# A minibinder against a DUF3846 protein

A leucine on one loop of the target meets two binder helices at once, one through its side chain and the other through its backbone. The target is a DUF3846 domain-containing protein from Mammaliicoccus, and the binder is an 83-residue helical miniprotein.

Target sequence: MFLKFDDQKKKLNDVSKNKKQANLEFLRKQLDCKLVDVQTIGLIDVWVDDEGLLTNNYEHIHTLKYKDEIGRVVEELTIAGSFVFADYNQEGETIPLTNEMKKFIRENIEITSETPQEYVSRTNGNEYNDGI

Starting binder: SREERREEFRAEWASGRGGYVPRSLEERNRYFFDRLKLLLAAPPEIRERAQALAREKKRRGELRNYRELFLFVKEMIRELEAQ

Structure prediction before any mutation:
Amino acid sequence: MFLKFDDQKKKLNDVSKNKKQANLEFLRKQLDCKLVDVQTIGLIDVWVDDEGLLTNNYEHIHTLKYKDEIGRVVEELTIAGSFVFADYNQEGETIPLTNEMKKFIRENIEITSETPQEYVSRTNGNEYNDGI
Amino acid sequence: SREERREEFRAEWASGRGGYVPRSLEERNRYFFDRLKLLLAAPPEIRERAQALAREKKRRGELRNYRELFLFVKEMIRELEAQ
Repeated sequence: MFLKFDDQKKKLNDVSKNKKQANLEFLRKQLDCKLVDVQTIGLIDVWVDDEGLLTNNYEHIHTLKYKDEIGRVVEELTIAGSFVFADYNQEGETIPLTNEMKKFIRENIEITSETPQEYVSRTNGNEYNDGI
Repeated sequence: SREERREEFRAEWASGRGGYVPRSLEERNRYFFDRLKLLLAAPPEIRERAQALAREKKRRGELRNYRELFLFVKEMIRELEAQ
């Protein structure tokens, strides 16, 4: 299983890949794009539309915050539009999330969604020097 | 290490498309914010039209990487606003 965050619904859903389907084909379908890119947060892959900020008709900007064991935000990632969480093995191949990894994501990665205008207004108003 | 190999994979993935590869999440988020601010500074109609033109040019294979795509969107916004 993978976890997809749907841009319009602002909801994290389980999505299944057919075992015969290649990972790249699956990601292209889930993200409705020809080219995908990968980012990371909390040692977890986040697959996105490669140039979605510039070309996608997204409704929201999503801010992902990874918290350490004492609740501090140690990583922050911003994404325009939908995205997919995935794991990887020692060879660097993309693999499905285990139930433990899905629970970890739901418990330790905070996702906040706002319109592009809201995001920029908040970030400007809050003095943008604190992305740490 | 596993983490080092994954970083190399991500860098190769991005580099294979000719894009700039940020050195950290902080740098990537800064570029993301700067680009979003530029897009939002344009009137919505102009922005949406520039983005649609960019999608078409990318579909034709005429934009090879993120830098070319961003410069195209930026220039198209300027041209459309001048009309």

All structures and outcomes here are computed, and none has been confirmed by experiment. Each variant mutates the incumbent, the best binder so far, and is compared with it. Mutations carry forward only when their variant becomes the incumbent.

## The second helix and its flanks

Q: Do L39K and R55Q together strengthen the binder's hold?

A: No, predicted binding gets far weaker. Leu39 rests on target Leu53, and Arg55 hydrogen-bonds to the backbone of target Thr55. The variant cannot be placed reliably. A charge beside leucine may be costly, but either mutation could be responsible.

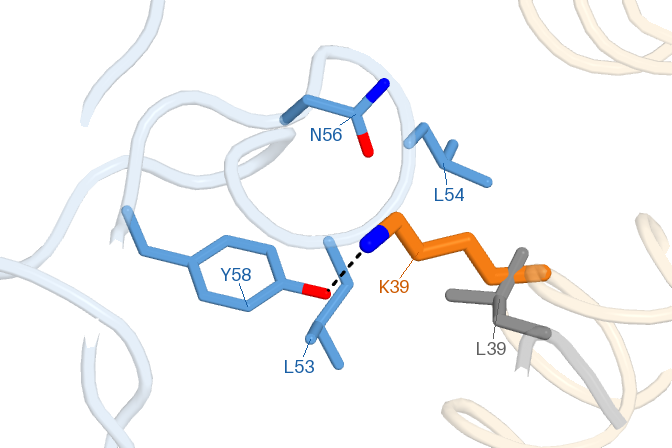
L39K near target Leu53 and Leu54, with the old side chain gray, the new one orange and target residues blue. Only one of the repeated predictions is pictured each time, with dashes for its possible hydrogen bonds; a bond that most other predictions lack is treated as absent in the text.

Q: Is R28M worth pursuing?

A: No, it is predicted to bind far worse. Arg28 lies against target Gln39 and Leu77 and hydrogen-bonds to the Thr78 backbone. Methionine's side chain cannot donate that bond, which may explain why no dependable complex emerges.

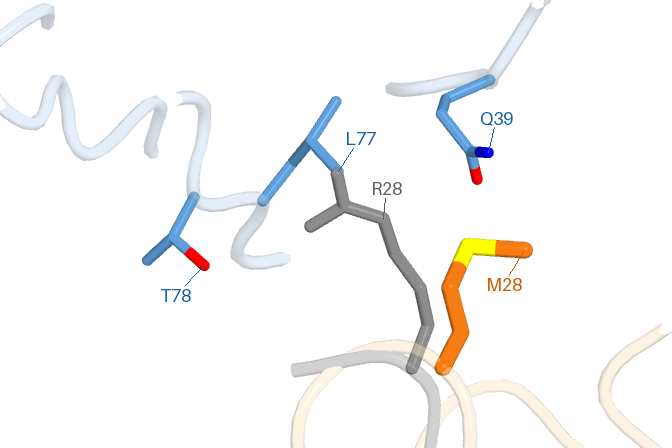
R28M laid onto the earlier pose, beside target Gln39, Leu77 and Thr78.

Q: Briefly: F9Y plus L36W, and binding?

A: Severely impaired, in the model. Phe9 contacts target Val38 and Trp47, while Leu36 sits among target Leu53, Ile61, Pro116, Tyr119 and Val120. Tryptophan may overfill that pocket, but the variant's placement is uncertain and neither mutation is tested alone.

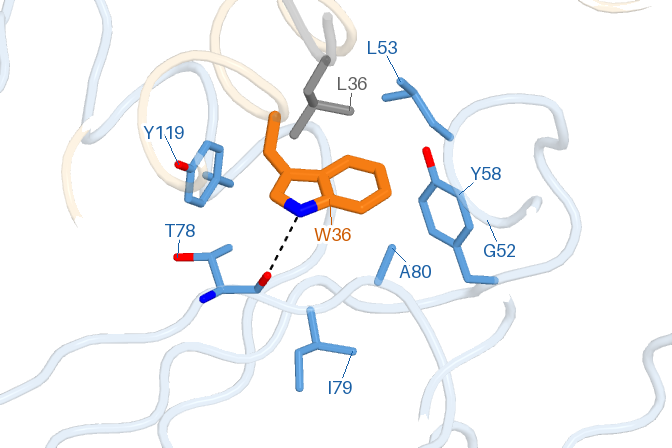
L36W near target Leu53, Ile79 and Tyr119.

Q: Is L40F better, worse or the same as the incumbent?

A: Better in predicted binding, so it becomes the incumbent. Leu40 touches target Pro116, Gln117 and Val120. Phenylalanine keeps Pro116 and reaches Tyr58, while binder Leu39 gains target Leu54. The larger ring plausibly bridges Pro116 and Tyr58.

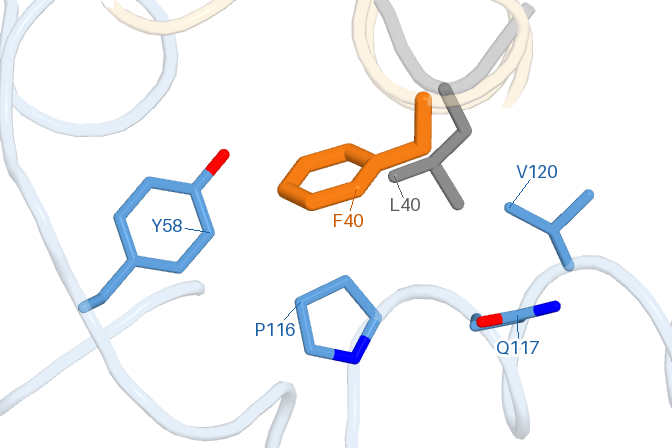
L40F among target Tyr58, Pro116, Gln117 and Val120.

Q: Does R28L tighten the binder's grip?

A: No, modelled binding falls sharply. No trustworthy arrangement remains. Leucine offers nonpolar surface for target Leu77, but probably misses arginine's reach and its bond to the target's Thr78 backbone.

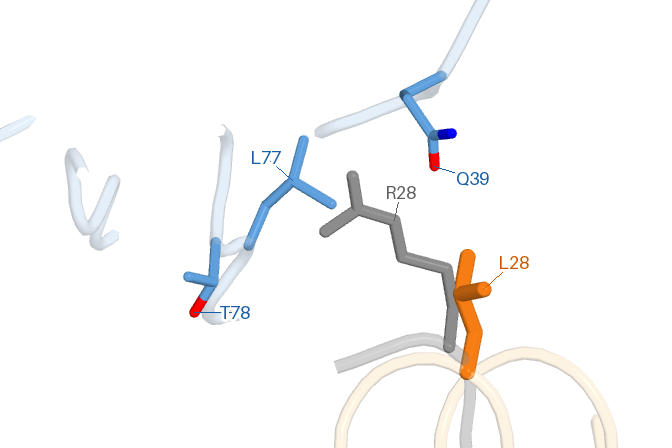
R28L beside target Gln39, Leu77 and Thr78.

## Around the first helix and its loop

Q: Is R10H worth taking further?

A: No, it is expected to bind worse. Histidine keeps arginine's contact with target Val38 and adds a hydrogen bond to Asp45, but binder Phe9 loses Val38. The new bond may not repay the disturbed packing.

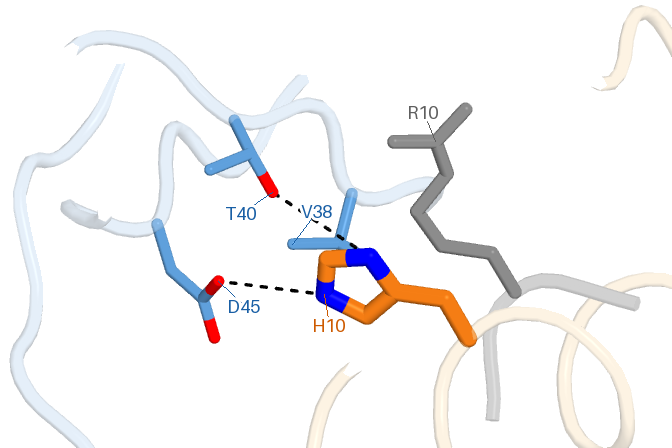
R10H near target Val38, Thr40 and Asp45.

Q: In short, what do W13R and R35T do to binding?

A: They greatly improve it in the prediction, and both enter the incumbent. Trp13 lies on target Val36 and Trp47, whereas Arg13 only grazes Leu43. Position 35, on the second helix, touches target Leu53 before and after.

The binder shifts. Its Phe9 leaves target Trp47, and its Arg17 loses salt bridges to target Asp37 and Asp50. On the third helix, Gln51 gains hydrogen bonds to target Asn56 and the Leu53 backbone, and Ala54 meets target Leu54. This reseating may supply the gain, though neither mutation can be credited alone.

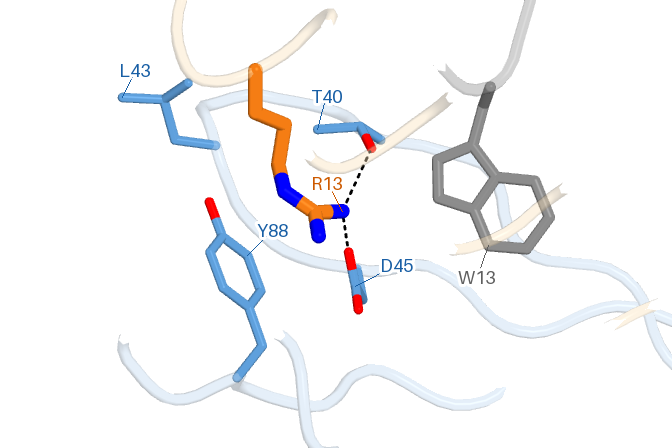
W13R near target Leu43, Asp45 and Tyr88, with the old binder laid onto the new pose.

Q: How does R17M compare with the incumbent?

A: Predicted binding is about the same, so the incumbent stays. Neither side chain at this loop position holds the target steadily. As the binder shifts, Arg10 gains target Tyr88 and Arg6 loses its salt bridge to target Asp45, changes that may cancel.

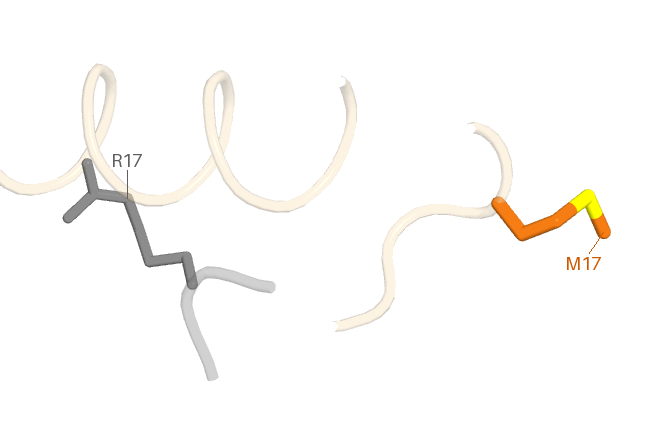
R17M with the old binder laid onto the new pose and no target residue close enough to draw.

## The second helix along the target's strands

Q: Does R28T strengthen binding?

A: No, computed binding is far weaker. Threonine merely brushes target Gln39, giving up arginine's contacts with Leu77 and Thr78. The binder moves, and although its Gln51 gains a bond, its Asn29 loses one to target Thr78 and its Phe33 leaves target Val120. Threonine seems too short.

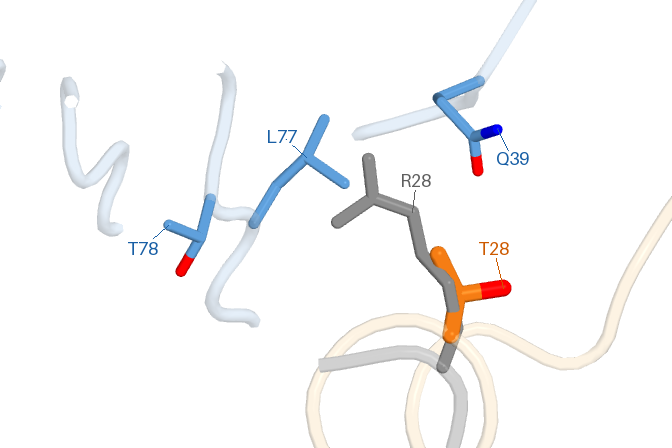
R28T beside target Gln39, Leu77 and Thr78.

Q: Is R30K with F32W worth pursuing?

A: No, the pair is predicted to bind much worse. Lys30 loses arginine's faint contact with target Ile132. Trp32 meets the same target residues as phenylalanine: Leu53, Ile61, Thr78, Ile79 and Ala80. Yet the binder shifts, parting Arg28 from target Gln39 and breaking Asn29's bonds to target Thr78. The bigger ring may wedge the helix away, though its effect is not isolated.

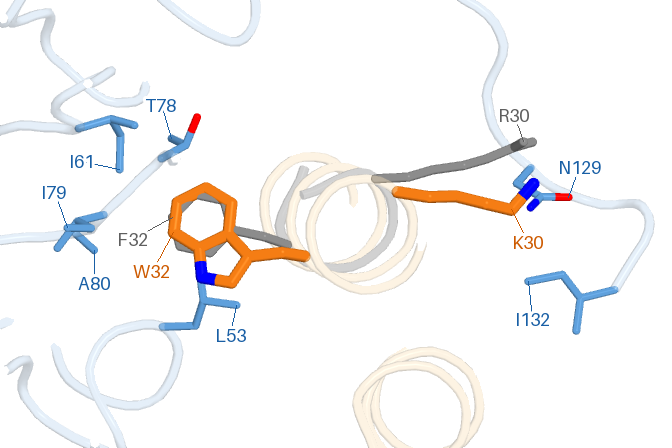
F32W and R30K with target Leu53, Ile61, Thr78 and Ile132.

Q: Briefly: R28V and binding?

A: Greatly impaired, by prediction. Valine hardly reaches target Gln39 and loses Leu77 and Thr78, while binder Asn29, Phe33 and Gln51 also shed contacts. Alongside methionine, leucine and threonine, this suggests that the position needs both length and a hydrogen-bond donor.

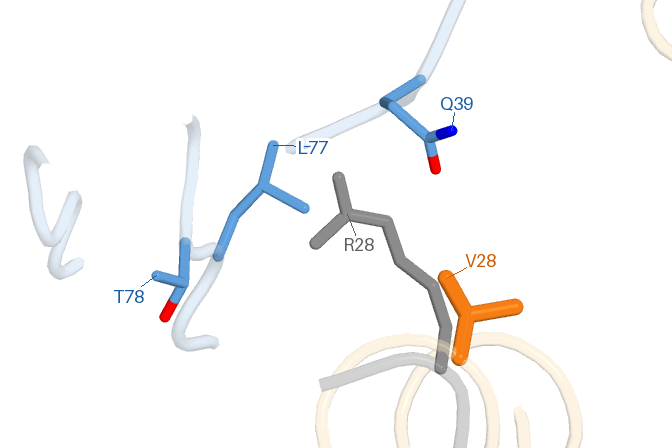
R28V beside target Gln39, Leu77 and Thr78.

## The flank near target Tyr88

Q: Is R6K with E26R better, worse or the same?

A: Worse, in modelled binding. Lys6 trades arginine's salt bridge with target Asp45 for contacts with Leu43 and Tyr88, and Arg26 loses glutamate's light touch on target Tyr128. Binder Phe33 also leaves target Val120. The lost bridge may matter, but the two effects cannot be separated.

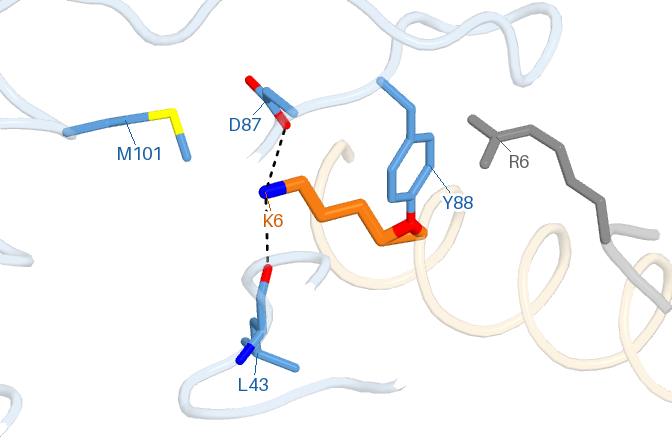
R6K near target Leu43, Asp87 and Tyr88, with the old binder laid onto the new pose.

Q: Does F9R give a firmer hold?

A: No, predicted binding stays roughly where it is, and the incumbent remains. Phe9 has no steady partner, whereas arginine lies against target Leu43 and Tyr88. The accompanying shift breaks binder Arg6's bridge to target Asp45, perhaps offsetting that gain.

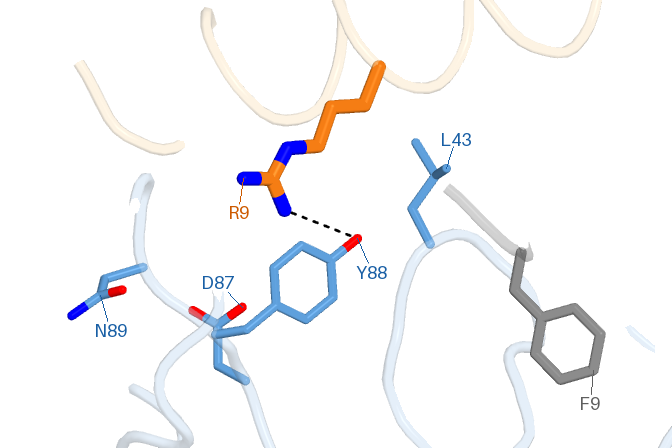
F9R near target Leu43 and Tyr88, with the old binder laid onto the new pose.

## Around the target's Leu53 loop

Q: Does L39M with R47H merit pursuit?

A: No, it is expected to bind far worse. Leu39 only skims target Leu53, as Arg47 does target Asn56, yet the variant has no reliable placement. Such faint contacts do not explain the drop.

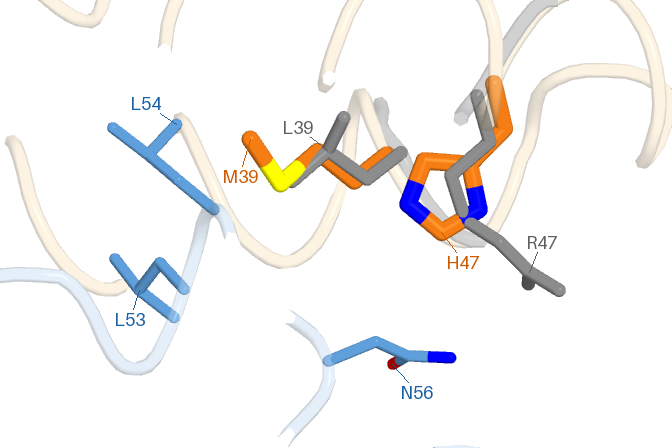
L39M and R47H near target Leu53, Leu54 and Asn56.

Q: In brief, how do E26K and R59Y affect binding?

A: They impair it in the model. Lys26 loses a marginal contact with target Tyr128. Tyr59 removes a positive charge near target Lys34, but also arginine's salt bridge to target Glu51. The bridge may outweigh the repulsion, although reversing the charge at position 26 could contribute, as with E26R.

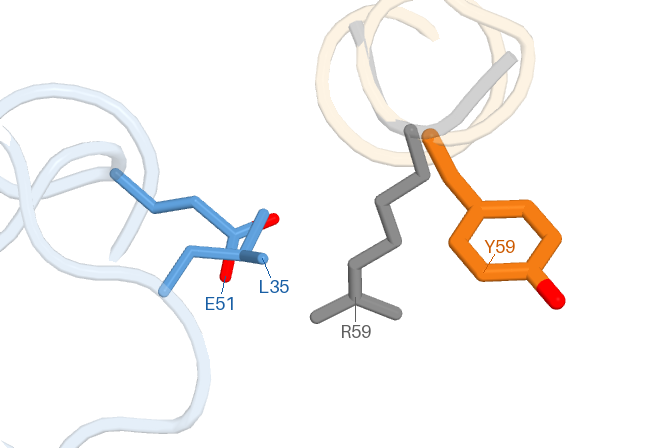
R59Y near target Leu35 and Glu51.

## The second and fourth helices

Q: Is F40L better, worse or the same as the incumbent?

A: Better, by prediction, so leucine returns to the incumbent. Both side chains touch target Pro116, and Phe40 already lacks its earlier contact with target Tyr58. The binder resettles, losing some contacts while Arg6, Phe9 and Leu39 gain target Met101, Tyr88 and Leu53, respectively. The preferred size here apparently depends on how the binder sits after W13R and R35T.

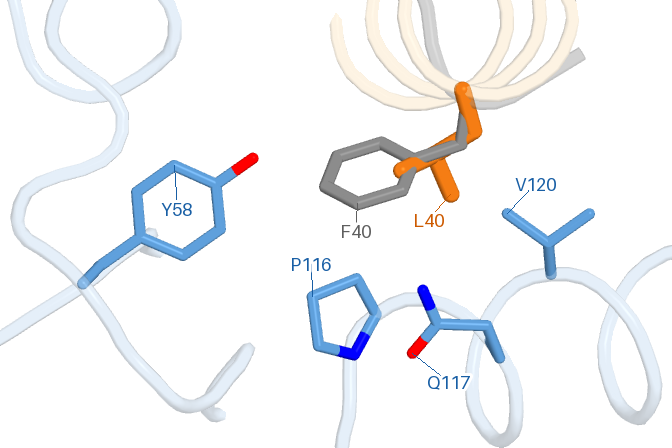
F40L among target Tyr58, Pro116, Gln117 and Val120.

Q: Does N29S strengthen the hold?

A: No, predicted binding weakens greatly. Asn29 hydrogen-bonds to the backbone of target Glu76 and Thr78, and to the Thr78 side chain. Serine, probably too short, makes no steady contact, and binder Arg28 slips off target Gln39 and Leu77.

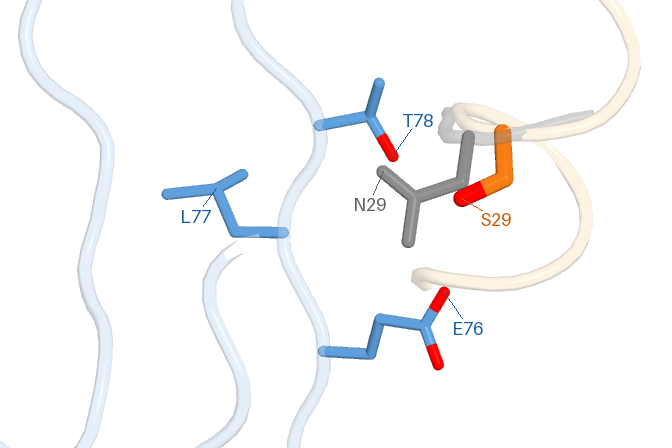
N29S beside target Glu76, Leu77 and Thr78.

Q: Is L69M worth adopting?

A: Not for binding, which is predicted to be about unchanged. Either side chain on the fourth helix covers target Leu54, suggesting that similar nonpolar bulk suffices. Binder Phe9 loses target Tyr88 without evident cost.

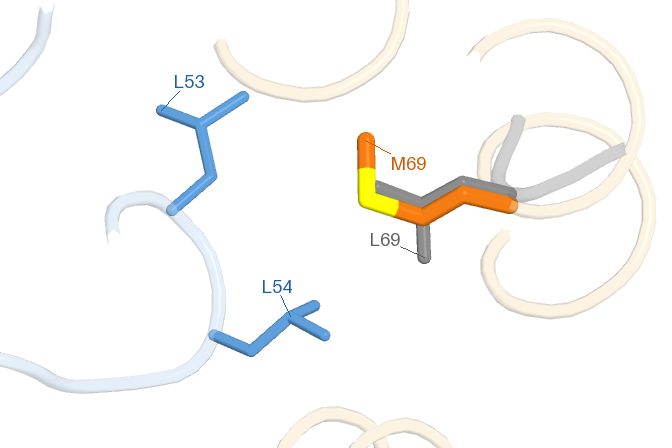
L69M near target Leu53 and Leu54.

Q: Briefly: L36M and binding?

A: No clear predicted effect, so the incumbent stands. Methionine keeps leucine's target partners, Leu53, Ile61, Pro116, Tyr119 and Val120, while contacts elsewhere come and go. Its flexible chain presumably adapts to the pocket.

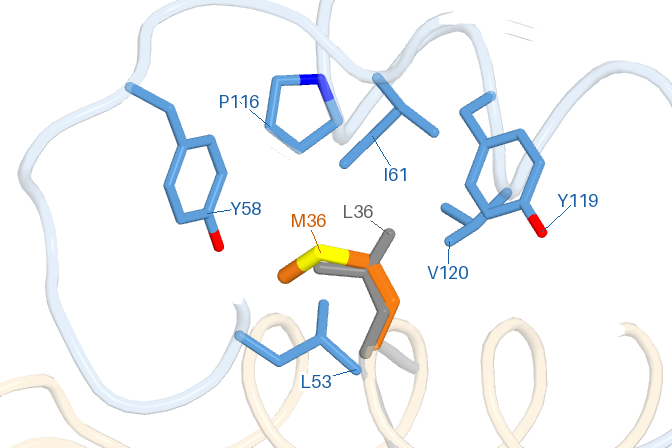
L36M among target Leu53, Ile61, Pro116, Tyr119 and Val120.

## The whole interface

The best design is the F40L variant. It differs from the start only by W13R and R35T, and is predicted to bind far better. In its model, Arg13 forms a salt bridge with target Asp45 and lies against target Tyr88.

Final binder: SREERREEFRAERASGRGGYVPRSLEERNRYFFDTLKLLLAAPPEIRERAQALAREKKRRGELRNYRELFLFVKEMIRELEAQ

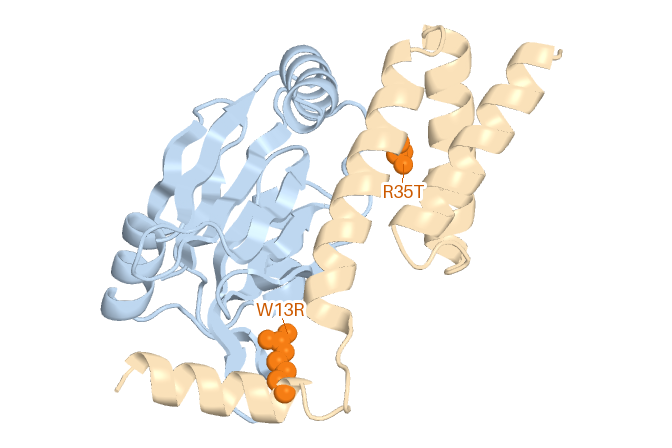
The final complex, with the target pale blue, the binder pale orange and side chains that differ from the start as orange spheres.

## What this target wants

The predictions favor a second helix fastened to the target's Thr78 strand by binder Arg28 and Asn29, whose side chains reach its backbone. Beside them, binder Phe32, Phe33 and Leu36 cover the nonpolar surface from target Leu53 to Val120. Leucine or methionine serves at binder positions 36 and 69, while the better nonpolar residue at 40 depends on the pose.

They also favor binder Arg13 with Thr35, and a third helix seated on the target's Leu53 loop through Gln51, Ala54 and Arg55. In that setting, binder positions 9 and 17 tolerate the substitutions tried.

The clearest things to avoid are shorter or nonpolar residues at 28 and serine at 29, followed by histidine at 10. Tryptophan at 32 or 36, replacement of Leu39, a positive charge at 26, and loss of Arg6 or Arg59 are also suspect, but only on the evidence of paired mutations.